Antibody variants against a Bacteroidales DUF4160 protein

The surface this antibody Fv covers on its target, a DUF4160 domain-containing protein from Bacteroidales, is the end of a helix, the loop leaving it, and several neighboring loops. The structures and binding effects described here are a prediction model's guesses, presumably reasonable but never measured.

Target sequence: MGQIAFLRMFMLVSVPTDVNDNRRHLHVFRKGGRHLHSAAKIWIEKNGEPCVEIAESTLSAKENNLLVEAIRRHWNFINDQITKTFNGEKTMVKNIEK

Starting design: VH: QVQLQESGPGLVKPSETLSLTCTVSGFSLTNYGLHWVRQAPGKGLEWLGVITTYGITRYNTPFTSRLTISVDTSKNQFSLKLSSVTAADTAVYYCARLPSPSDAHWGQGTLVTVSS VL: EIVLTQSPDFQSVTPKEKVTITCRASQSVGGYLHWYQQKPDQSPKLLIKHANQLQSGIPSRFSGSGSGTDFTLTINSLEAEDAATYYCQQNSTSSITFGQGTKLEIK

Modelled complex:
């Protein structure tokens, strides 16, 4: 699994899964917990264009908005790290708060 | 300084296993995985798979039952094994780092002919 | 799987002319489309990364454009040494694919 960013208590992870999901996305986990499932799944593109929107989430509306805005601010970095996970390369982990 | 070099037998009999190695230098195996790509004579490029920095493999769908990609970090070597070969597996085989934020690097390629 | 379809498959071209090669993706690949040149008996050589980023050492007569599904490689004034086969490649998804190739020959 490719950790690529963190925001406060959240870790954002790119998982190079099988081809069932053709839209680029991130999974969000809370730091320090055991996680069978992500707390949120967030699309980062639609039809190949930047588009950050919640796919699934158990987080509050405020938490979702915080994540979406942070991902938008760092979109190019995040998208590049997703490409690195697809190429089997080591990713960088960046604080995306500002 | 990044160098990749494929090696292995040039001739393999049908139904046997094709086995190749890729010897690498000039980069850290902890940071980059390695891809295998092949090209049948007169045909285009075909992605076979990748082994990641974590040792996890992903294979192109037609090859999932026959292909094994592995790494020996102590020798700076990656390996490809393709079982149950036929004439359709005759190709030049390349090891490569493919483009990302980083640059691409390709080996010289090695021709493997499948013939009785 | 994302299919990349190049056009034309083959083109015979006079030196100094402008050449365009297209690559169409079966679904959007954003900007994650790359162009290679391959001469006979050589490995592929990366020309353009990320749709339009010309690689170091590649002559400025080469350029790339496009995003999403439609991409173009342009050679503004063809040189004899540009006779080669050209491939597009995408890594927008974890299943990497190449176009079928476009062969350029000199008239």
């Amino acid at each position: 699994m490719g950790q690529i960013a963190f925001l406060r208590m959240f870790m954002l992870v790119s998982v190079p899964t099988d081809v069932n999901d053709n839209r680029r996305h991130l999974h969000v986990f809370r730091k320090g917990g055991r996680h069978l499932h992500s707390a949120a799944k967030i699309w980062i593109e639609k039809n190949g264009e930047p588009c950050v929107e919640i796919a699934e989430s158990t987080l509050s509306a405020k938490e979702n908005n915080l994540l979406v805005e942070a991902i938008r601010r760092h979109w190019n970095f995040i998208n590049d790290q997703i490409t690195k996970t697809f190429n089997g390369e080591k990713t960088m982990v960046k604080n995306i708060e500002k | 300084q990044v160098q990749l070099q494929e090696s292995g037998p040039g001739l393999v009999k049908p139904s046997e296993t094709l086995s190749l190695t890729c010897t690498v230098s000039g980069f850290s195996l902890t940071n980059y995985g390695l891809h295998w790509v092949r090209q049948a004579p007169g045909k285009g490029l075909e992605w076979l798979g990748v082994i990641t920095t974590y040792g996890i493999t992903r294979y192109n769908t037609p090859f999932t039952s026959r292909l094994t990609i592995s790494v020996d970090t102590s020798k700076n070597q990656f390996s490809l094994k393709l079982s149950s070969v036929t004439a359709a597996d005759t190709a030049v085989y390349y090891c490569a780092r493919l483009p990302s934020p980083s640059d691409a690097h390709w080996g010289q390629g090695t021709l493997v002919t499948v013939s009785s | 799987e994302i299919v990349l379809t190049q056009s034309p498959d083959f083109q015979s071209v006079t030196p100094k002319e402008k050449v365009t090669i297209t690559c169409r993706a079966s679904q959007s690949v954003g900007g994650y489309l790359h162009w290679y040149q391959q001469k006979p008996d050589q490995s592929p050589k990366l020309l353009i990364k990320h749709a339009n980023q010309l690689q170091s050492g590649i002559p400025s007569r080469f350029s790339g454009s496009g995003s999403g599904t439609d991409f173009t490689l342009t050679i503004n004034s063809l040189e004899a040494e540009d006779a080669a086969t050209y491939y597009c490649q995408q890594n927008s998804t974890s299943s990497i694919t190449f176009g079928q190739g476009t062969k350029l020959e000199i008239k």

Numbering runs sequentially along each chain, without an antibody scheme. Antibody residues are marked heavy or light, and all others belong to the target. At the start, the heavy chain follows target F86 through K90, the light chain reaches N22, R24, N47 and the helix, and both meet at N87. Each design is made from the best so far, called the parent.

The first design combines heavy H35->Q and heavy T53->A. The histidine, in CDR-H1, rests against N87 and hydrogen bonds to its backbone; the threonine, in CDR-H2, touches E89 and pairs backbone to backbone with G88. This design ranks higher and becomes the parent. Both backbone contacts survive, alanine now lies against K90, and neighboring heavy Y54 engages K90 and T91. The smaller side chain may let CDR-H2 settle closer, though neither mutation is tested alone.

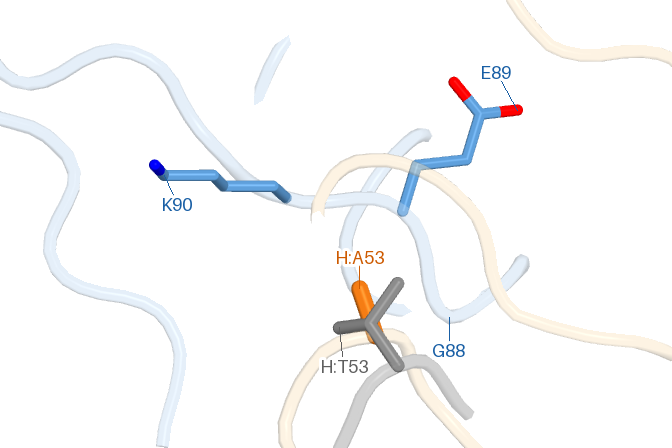
Heavy T53->A beside target G88, E89 and K90, with the old side chain gray, the new one orange and target residues blue. The close-ups each come from a single predicted structure, whose polar contacts are dashed; some don't hold up in repeat predictions, and the text doesn't count them.

Heavy S102->D replaces a CDR-H3 serine that hydrogen bonds to E89, and light S28->N a CDR-L1 serine bonded to the N47 backbone. Predicted binding is essentially unchanged, so the parent stays. Asparagine reproduces the N47 contacts, while aspartate puts a negative charge near the acidic E89 and heavy R58 slips off F86. These contacts do not explain the absence of a penalty.

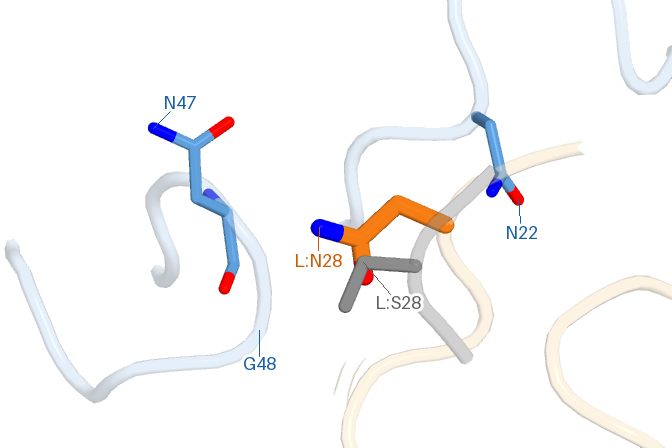
Light S28->N near target N22, N47 and G48.

Next come heavy T52->D, where threonine sits against G88, and light S28->H, at the serine bonded to N47. The pair is predicted to improve binding and is carried forward. Aspartate still touches G88, and histidine leans on N47 without the hydrogen bond. A broader ring may cover that loop better, but the contacts offer no clear reason for the gain.

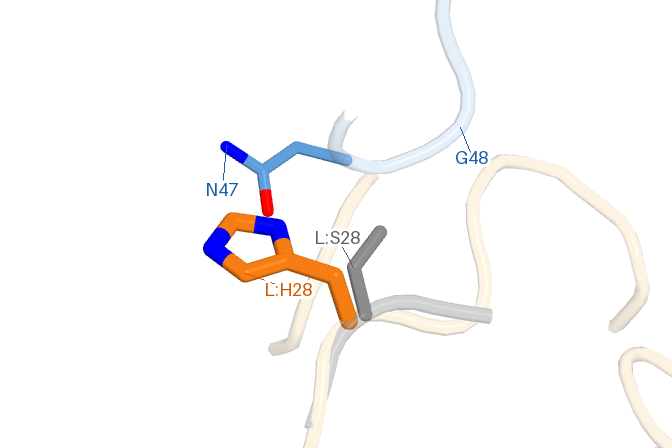
Light S28->H beside target N47 and G48.

Heavy Q35->S shortens the glutamine bonded to the N87 backbone, and light Y32->G removes a CDR-L1 tyrosine that lies on R24 and hydrogen bonds to N79. The result is a predicted loss. Neither new residue keeps a stable contact, and the light N91 backbone lets go of R24. Both replacements are probably too short to reach the target.

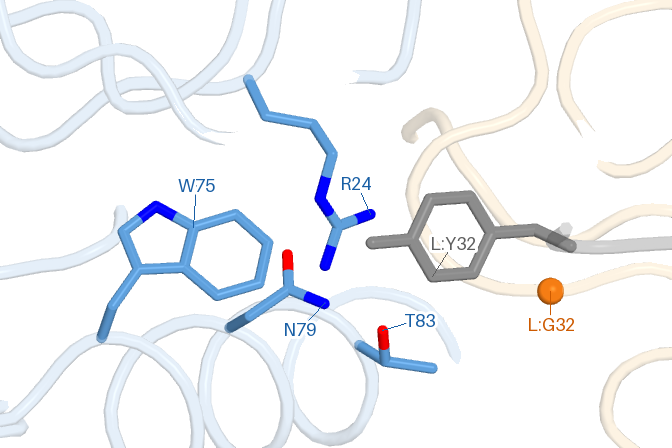
Light Y32->G among target R24, W75, N79 and T83.

In CDR-L3, light T93->G changes a residue resting on N22, and light I96->W one that only grazes F86 and N87. This design ranks far lower. Tryptophan presses against N87, but glycine leaves N22, and the hydrogen bonds from light N91 to R24 and light S94 to P16 disappear. Extra bulk, extra flexibility or both may disturb the loop's shape.

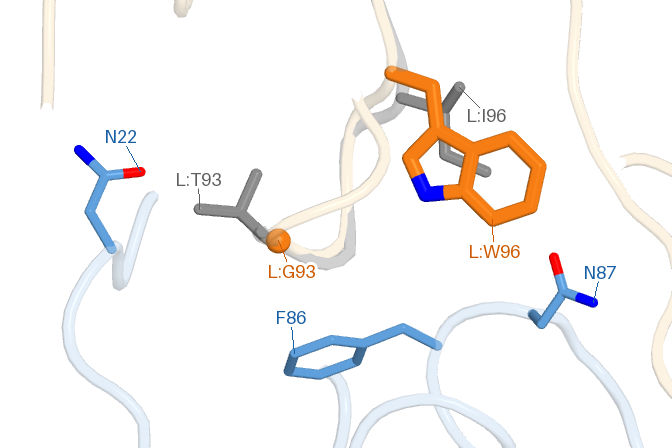
Light T93->G and light I96->W with target N22, F86 and N87.

Heavy G33->R alters the CDR-H1 glycine whose backbone pairs with that of G88. With it comes heavy Y54->E, at the tyrosine that lies along K90 and bonds to the T91 backbone. The variant is expected to be a much weaker binder. It cannot be placed reliably on the target, so its contacts are unknown. Plausibly, arginine has no room where the two backbones approach so closely.

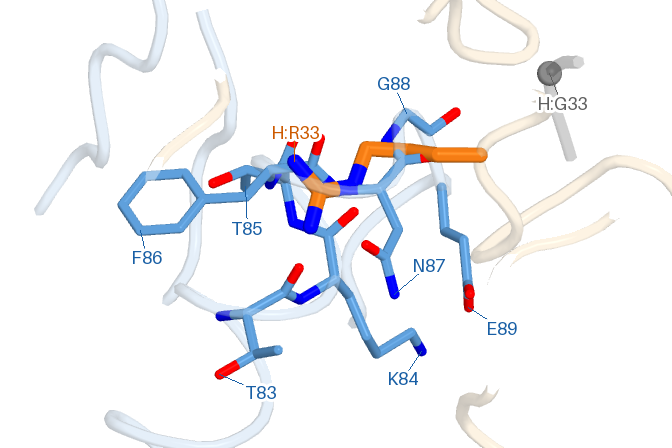
Heavy G33->R laid onto the parent's pose, beside target T83 through E89.

Light N91->D is paired with light T93->G. The asparagine hydrogen bonds to N87 and, through its backbone, to R24; the threonine touches N22. Together the mutations are predicted to impair binding. Aspartate keeps those bonds, but glycine only brushes N22, and the backbones of heavy L98 and heavy S100 release N87. A new charge may unsettle this polar network, although the glycine could also be responsible.

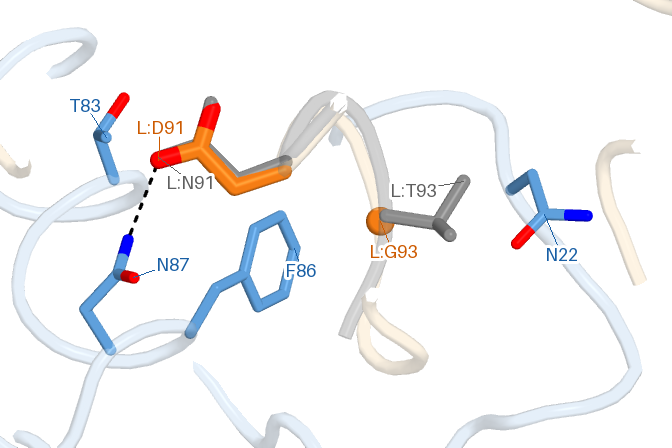
Light N91->D and light T93->G near target N22, T83, F86 and N87.

Heavy V50->T changes a CDR-H2 valine at the fringe of N87 and G88, while heavy P101->H changes the CDR-H3 proline seated on D80, T83 and K84. This is a poorer predicted binder. Histidine adds a hydrogen bond to D80 but loses T83, and the heavy S100 backbone no longer bonds to N87. Proline's compact, rigid ring may suit the helix face better.

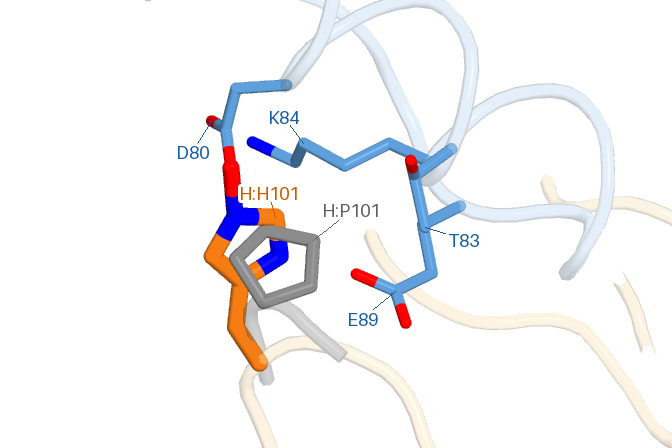
Heavy P101->H with target D80, T83, K84 and E89.

Within CDR-L1, light Q27->S replaces the glutamine hydrogen bonded to N22, and light H28->E the histidine against N47. The design ranks lower than the parent. Glutamate still touches N47, whereas serine makes no lasting contact. Losing the reach to N22 is the simplest explanation, though the added negative charge may contribute.

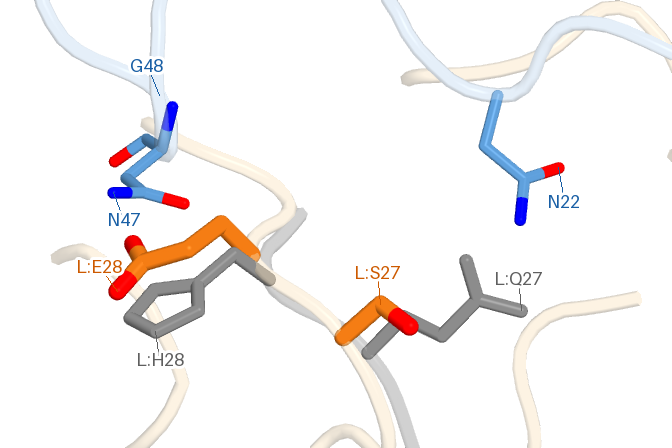
Light Q27->S and light H28->E beside target N22, N47 and G48.

Heavy N31->I falls at a backbone pairing with K90. Its partner, heavy R58->L, replaces a CDR-H2 arginine that spans P16, T17 and F86 and hydrogen bonds to the T85 and F86 backbones. Binding is predicted to weaken. Isoleucine preserves the backbone pairing, but leucine merely skims P16 and T17. The arginine is probably the greater loss, since its long, positive side chain suits the exposed carbonyls at a helix end.

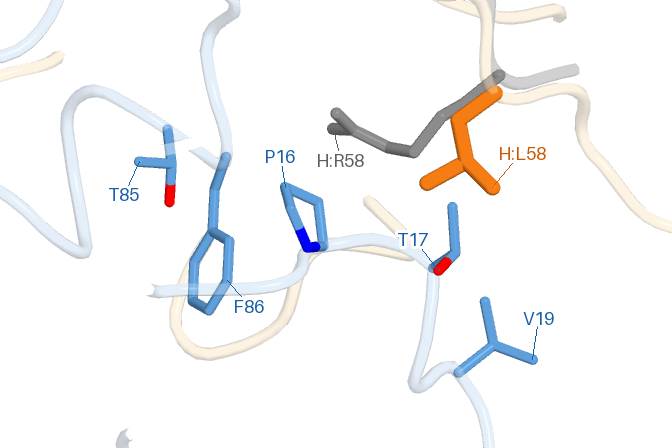
Heavy R58->L among target P16, T17, V19, T85 and F86.

Another design joins heavy G33->P, at the glycine paired with G88, to light S94->L, at a CDR-L3 serine that touches P16 and F86 and bonds to the P16 backbone. The predicted loss is large. No trustworthy bound arrangement emerges, leaving only chemistry as a guide. Proline lacks a backbone amide hydrogen and leucine lacks a hydroxyl, so either could break a close polar contact.

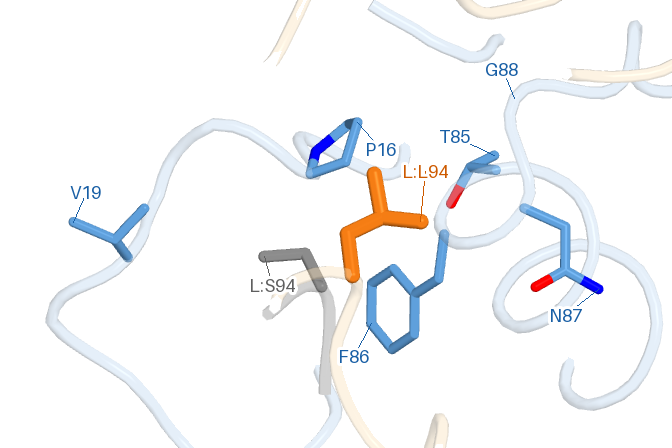
Light S94->L laid onto the parent's pose, near target P16, V19 and T85 through G88.

Heavy R58->Y exchanges the arginine bridging P16, T17 and the helix end, and light S92->T a serine whose backbone bonds to R24. This is a far poorer predicted binder. Threonine retains its bond, but tyrosine touches only P16. Light S94 also loses its bond to P16, and the heavy L98 and heavy S100 backbones lose theirs to N87, suggesting a disturbance that spreads across both chains.

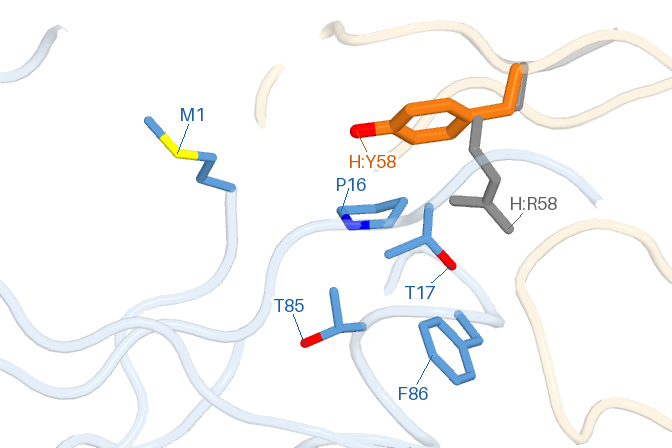
Heavy R58->Y with target M1, P16, T17, T85 and F86.

Heavy P101->W, at the proline on D80, T83 and K84, comes with light H28->K, at the histidine on N47. The combination ranks lower. Lysine gains a hydrogen bond to the N47 backbone, but tryptophan misses T83, and the bonds from heavy S100 to N87 and heavy S102 to E89 are lost. As with histidine at heavy 101, a larger ring seems to shift CDR-H3.

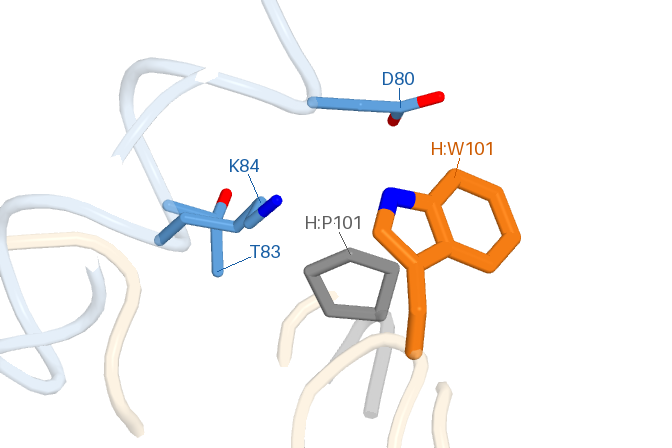
Heavy P101->W beside target D80, T83 and K84.

Heavy R58->Y again replaces the arginine at the helix end, now alongside light N91->L, at the asparagine bonded to N87 and R24. A weaker binder is expected. Tyrosine once more reaches only P16, while leucine keeps the backbone bond to R24 and trades its bond to N87 for nonpolar contact with F86 and N87. Every design lacking heavy R58 has fallen behind, which implicates the arginine without isolating it.

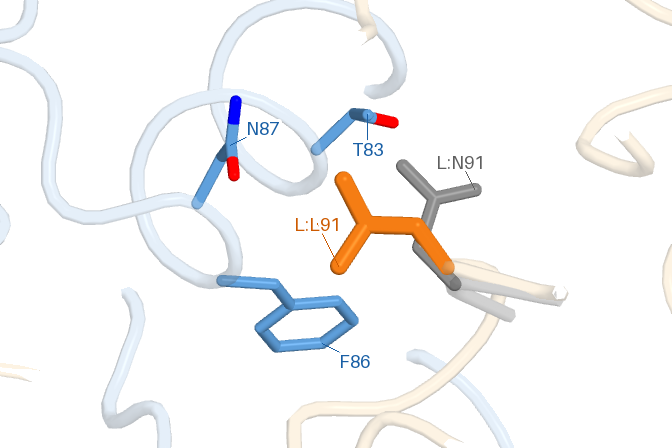
Light N91->L near target T83, F86 and N87.

Heavy P99->T changes a CDR-H3 proline whose backbone bonds to N87, and light S94->R the serine tucked against P16 and F86. The outcome is a predicted loss. Threonine keeps the N87 bond, and arginine bonds to the backbones of V15, P16, D18 and D21, yet light Q27 loses its bond to N22. Accommodating and ordering a long side chain may cost more than the new bonds repay.

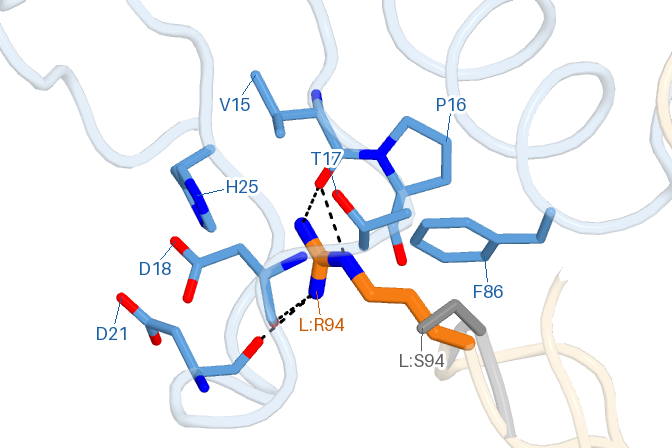
Light S94->R among target V15 through D18, D21, H25 and F86.

Heavy Q35->H restores histidine where glutamine bonds to the N87 backbone, and heavy P99->A replaces the proline whose own backbone bonds to N87. This brings a predicted gain, and the design becomes the parent. Histidine rests on N87 and bonds to both its backbone and side chain, while alanine scarcely meets it and light N91 gives up its bond there. Heavy P101 and heavy S102 add contacts with E89. A fuller grip by histidine or a relaxed CDR-H3 could account for the gain; since the opposite swap at heavy 35 also appeared in a gain, histidine cannot simply take the credit.

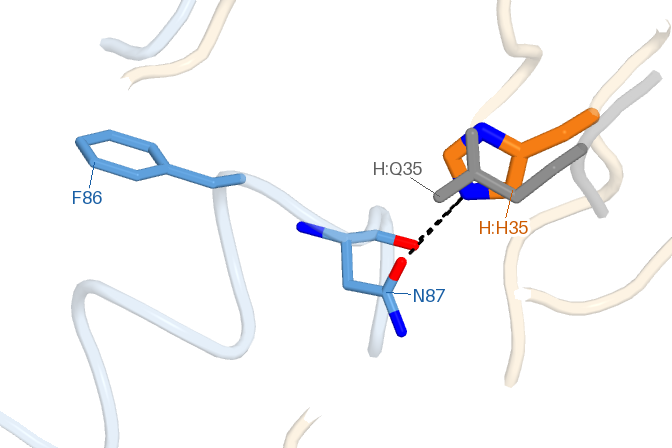
Heavy Q35->H beside target F86 and N87.

Heavy Y54->F removes the hydroxyl from the tyrosine that lies on K90 and bonds to T91, and light S94->M replaces the serine bonded to the P16 backbone. The design ranks far lower. Phenylalanine only grazes M1 and K90, while methionine spreads over P16 through V19 and F86 without a hydrogen bond. Added nonpolar contact apparently cannot make up for the missing hydroxyls.

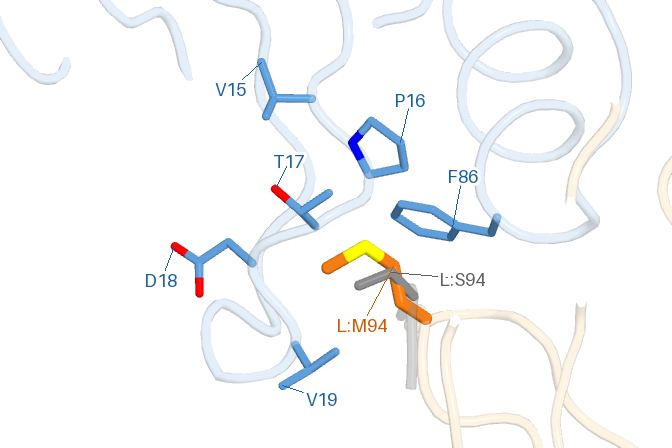
Light S94->M with target V15 through V19 and F86.

The best design overall differs from the start by heavy T52->D, heavy T53->A, heavy P99->A and light S28->H, with heavy H35 back in place. It is a far better predicted binder than the start, and its interface is modelled with confidence.

Final design: VH: QVQLQESGPGLVKPSETLSLTCTVSGFSLTNYGLHWVRQAPGKGLEWLGVIDAYGITRYNTPFTSRLTISVDTSKNQFSLKLSSVTAADTAVYYCARLASPSDAHWGQGTLVTVSS VL: EIVLTQSPDFQSVTPKEKVTITCRASQHVGGYLHWYQQKPDQSPKLLIKHANQLQSGIPSRFSGSGSGTDFTLTINSLEAEDAATYYCQQNSTSSITFGQGTKLEIK

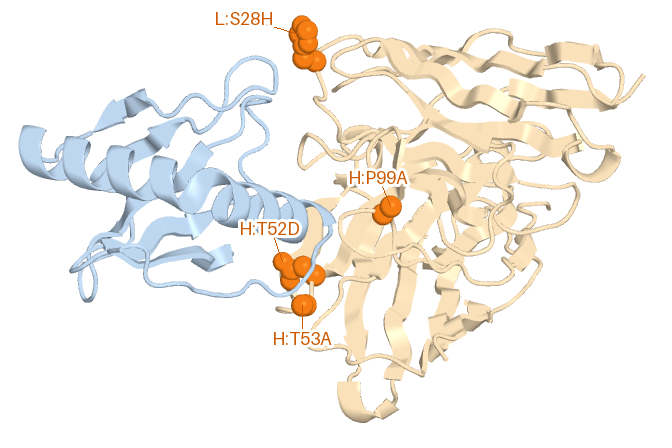
The final complex, with the target pale blue, the binder pale orange and side chains that differ from the start as orange spheres.

The predictions favor a binder that follows the target's backbone closely from T85 to T91 and surrounds N87 with polar groups. That means glycine at heavy 33, histidine or glutamine at heavy 35, tyrosine at heavy 54 for K90 and T91, arginine at heavy 58 for the helix end, and proline at heavy 101 against the helix face. On the light chain, they favor glutamine at 27 and threonine at 93 for target N22, tyrosine at 32 for target R24 and N79, a neutral asparagine at 91, and a small serine at 94 for target P16. Alanines at heavy 53 and 99, aspartate at heavy 52 and histidine at light 28 accompany the predicted gains.

Because the mutations come in pairs, each preference is an inference. Taken together, the predictions argue against replacing heavy G33, adding bulk at heavy 101, light 94 or light 96, and trimming side chains that reach polar partners. On this surface, extra contacts at one position seldom appear to compensate for hydrogen bonds disturbed around it.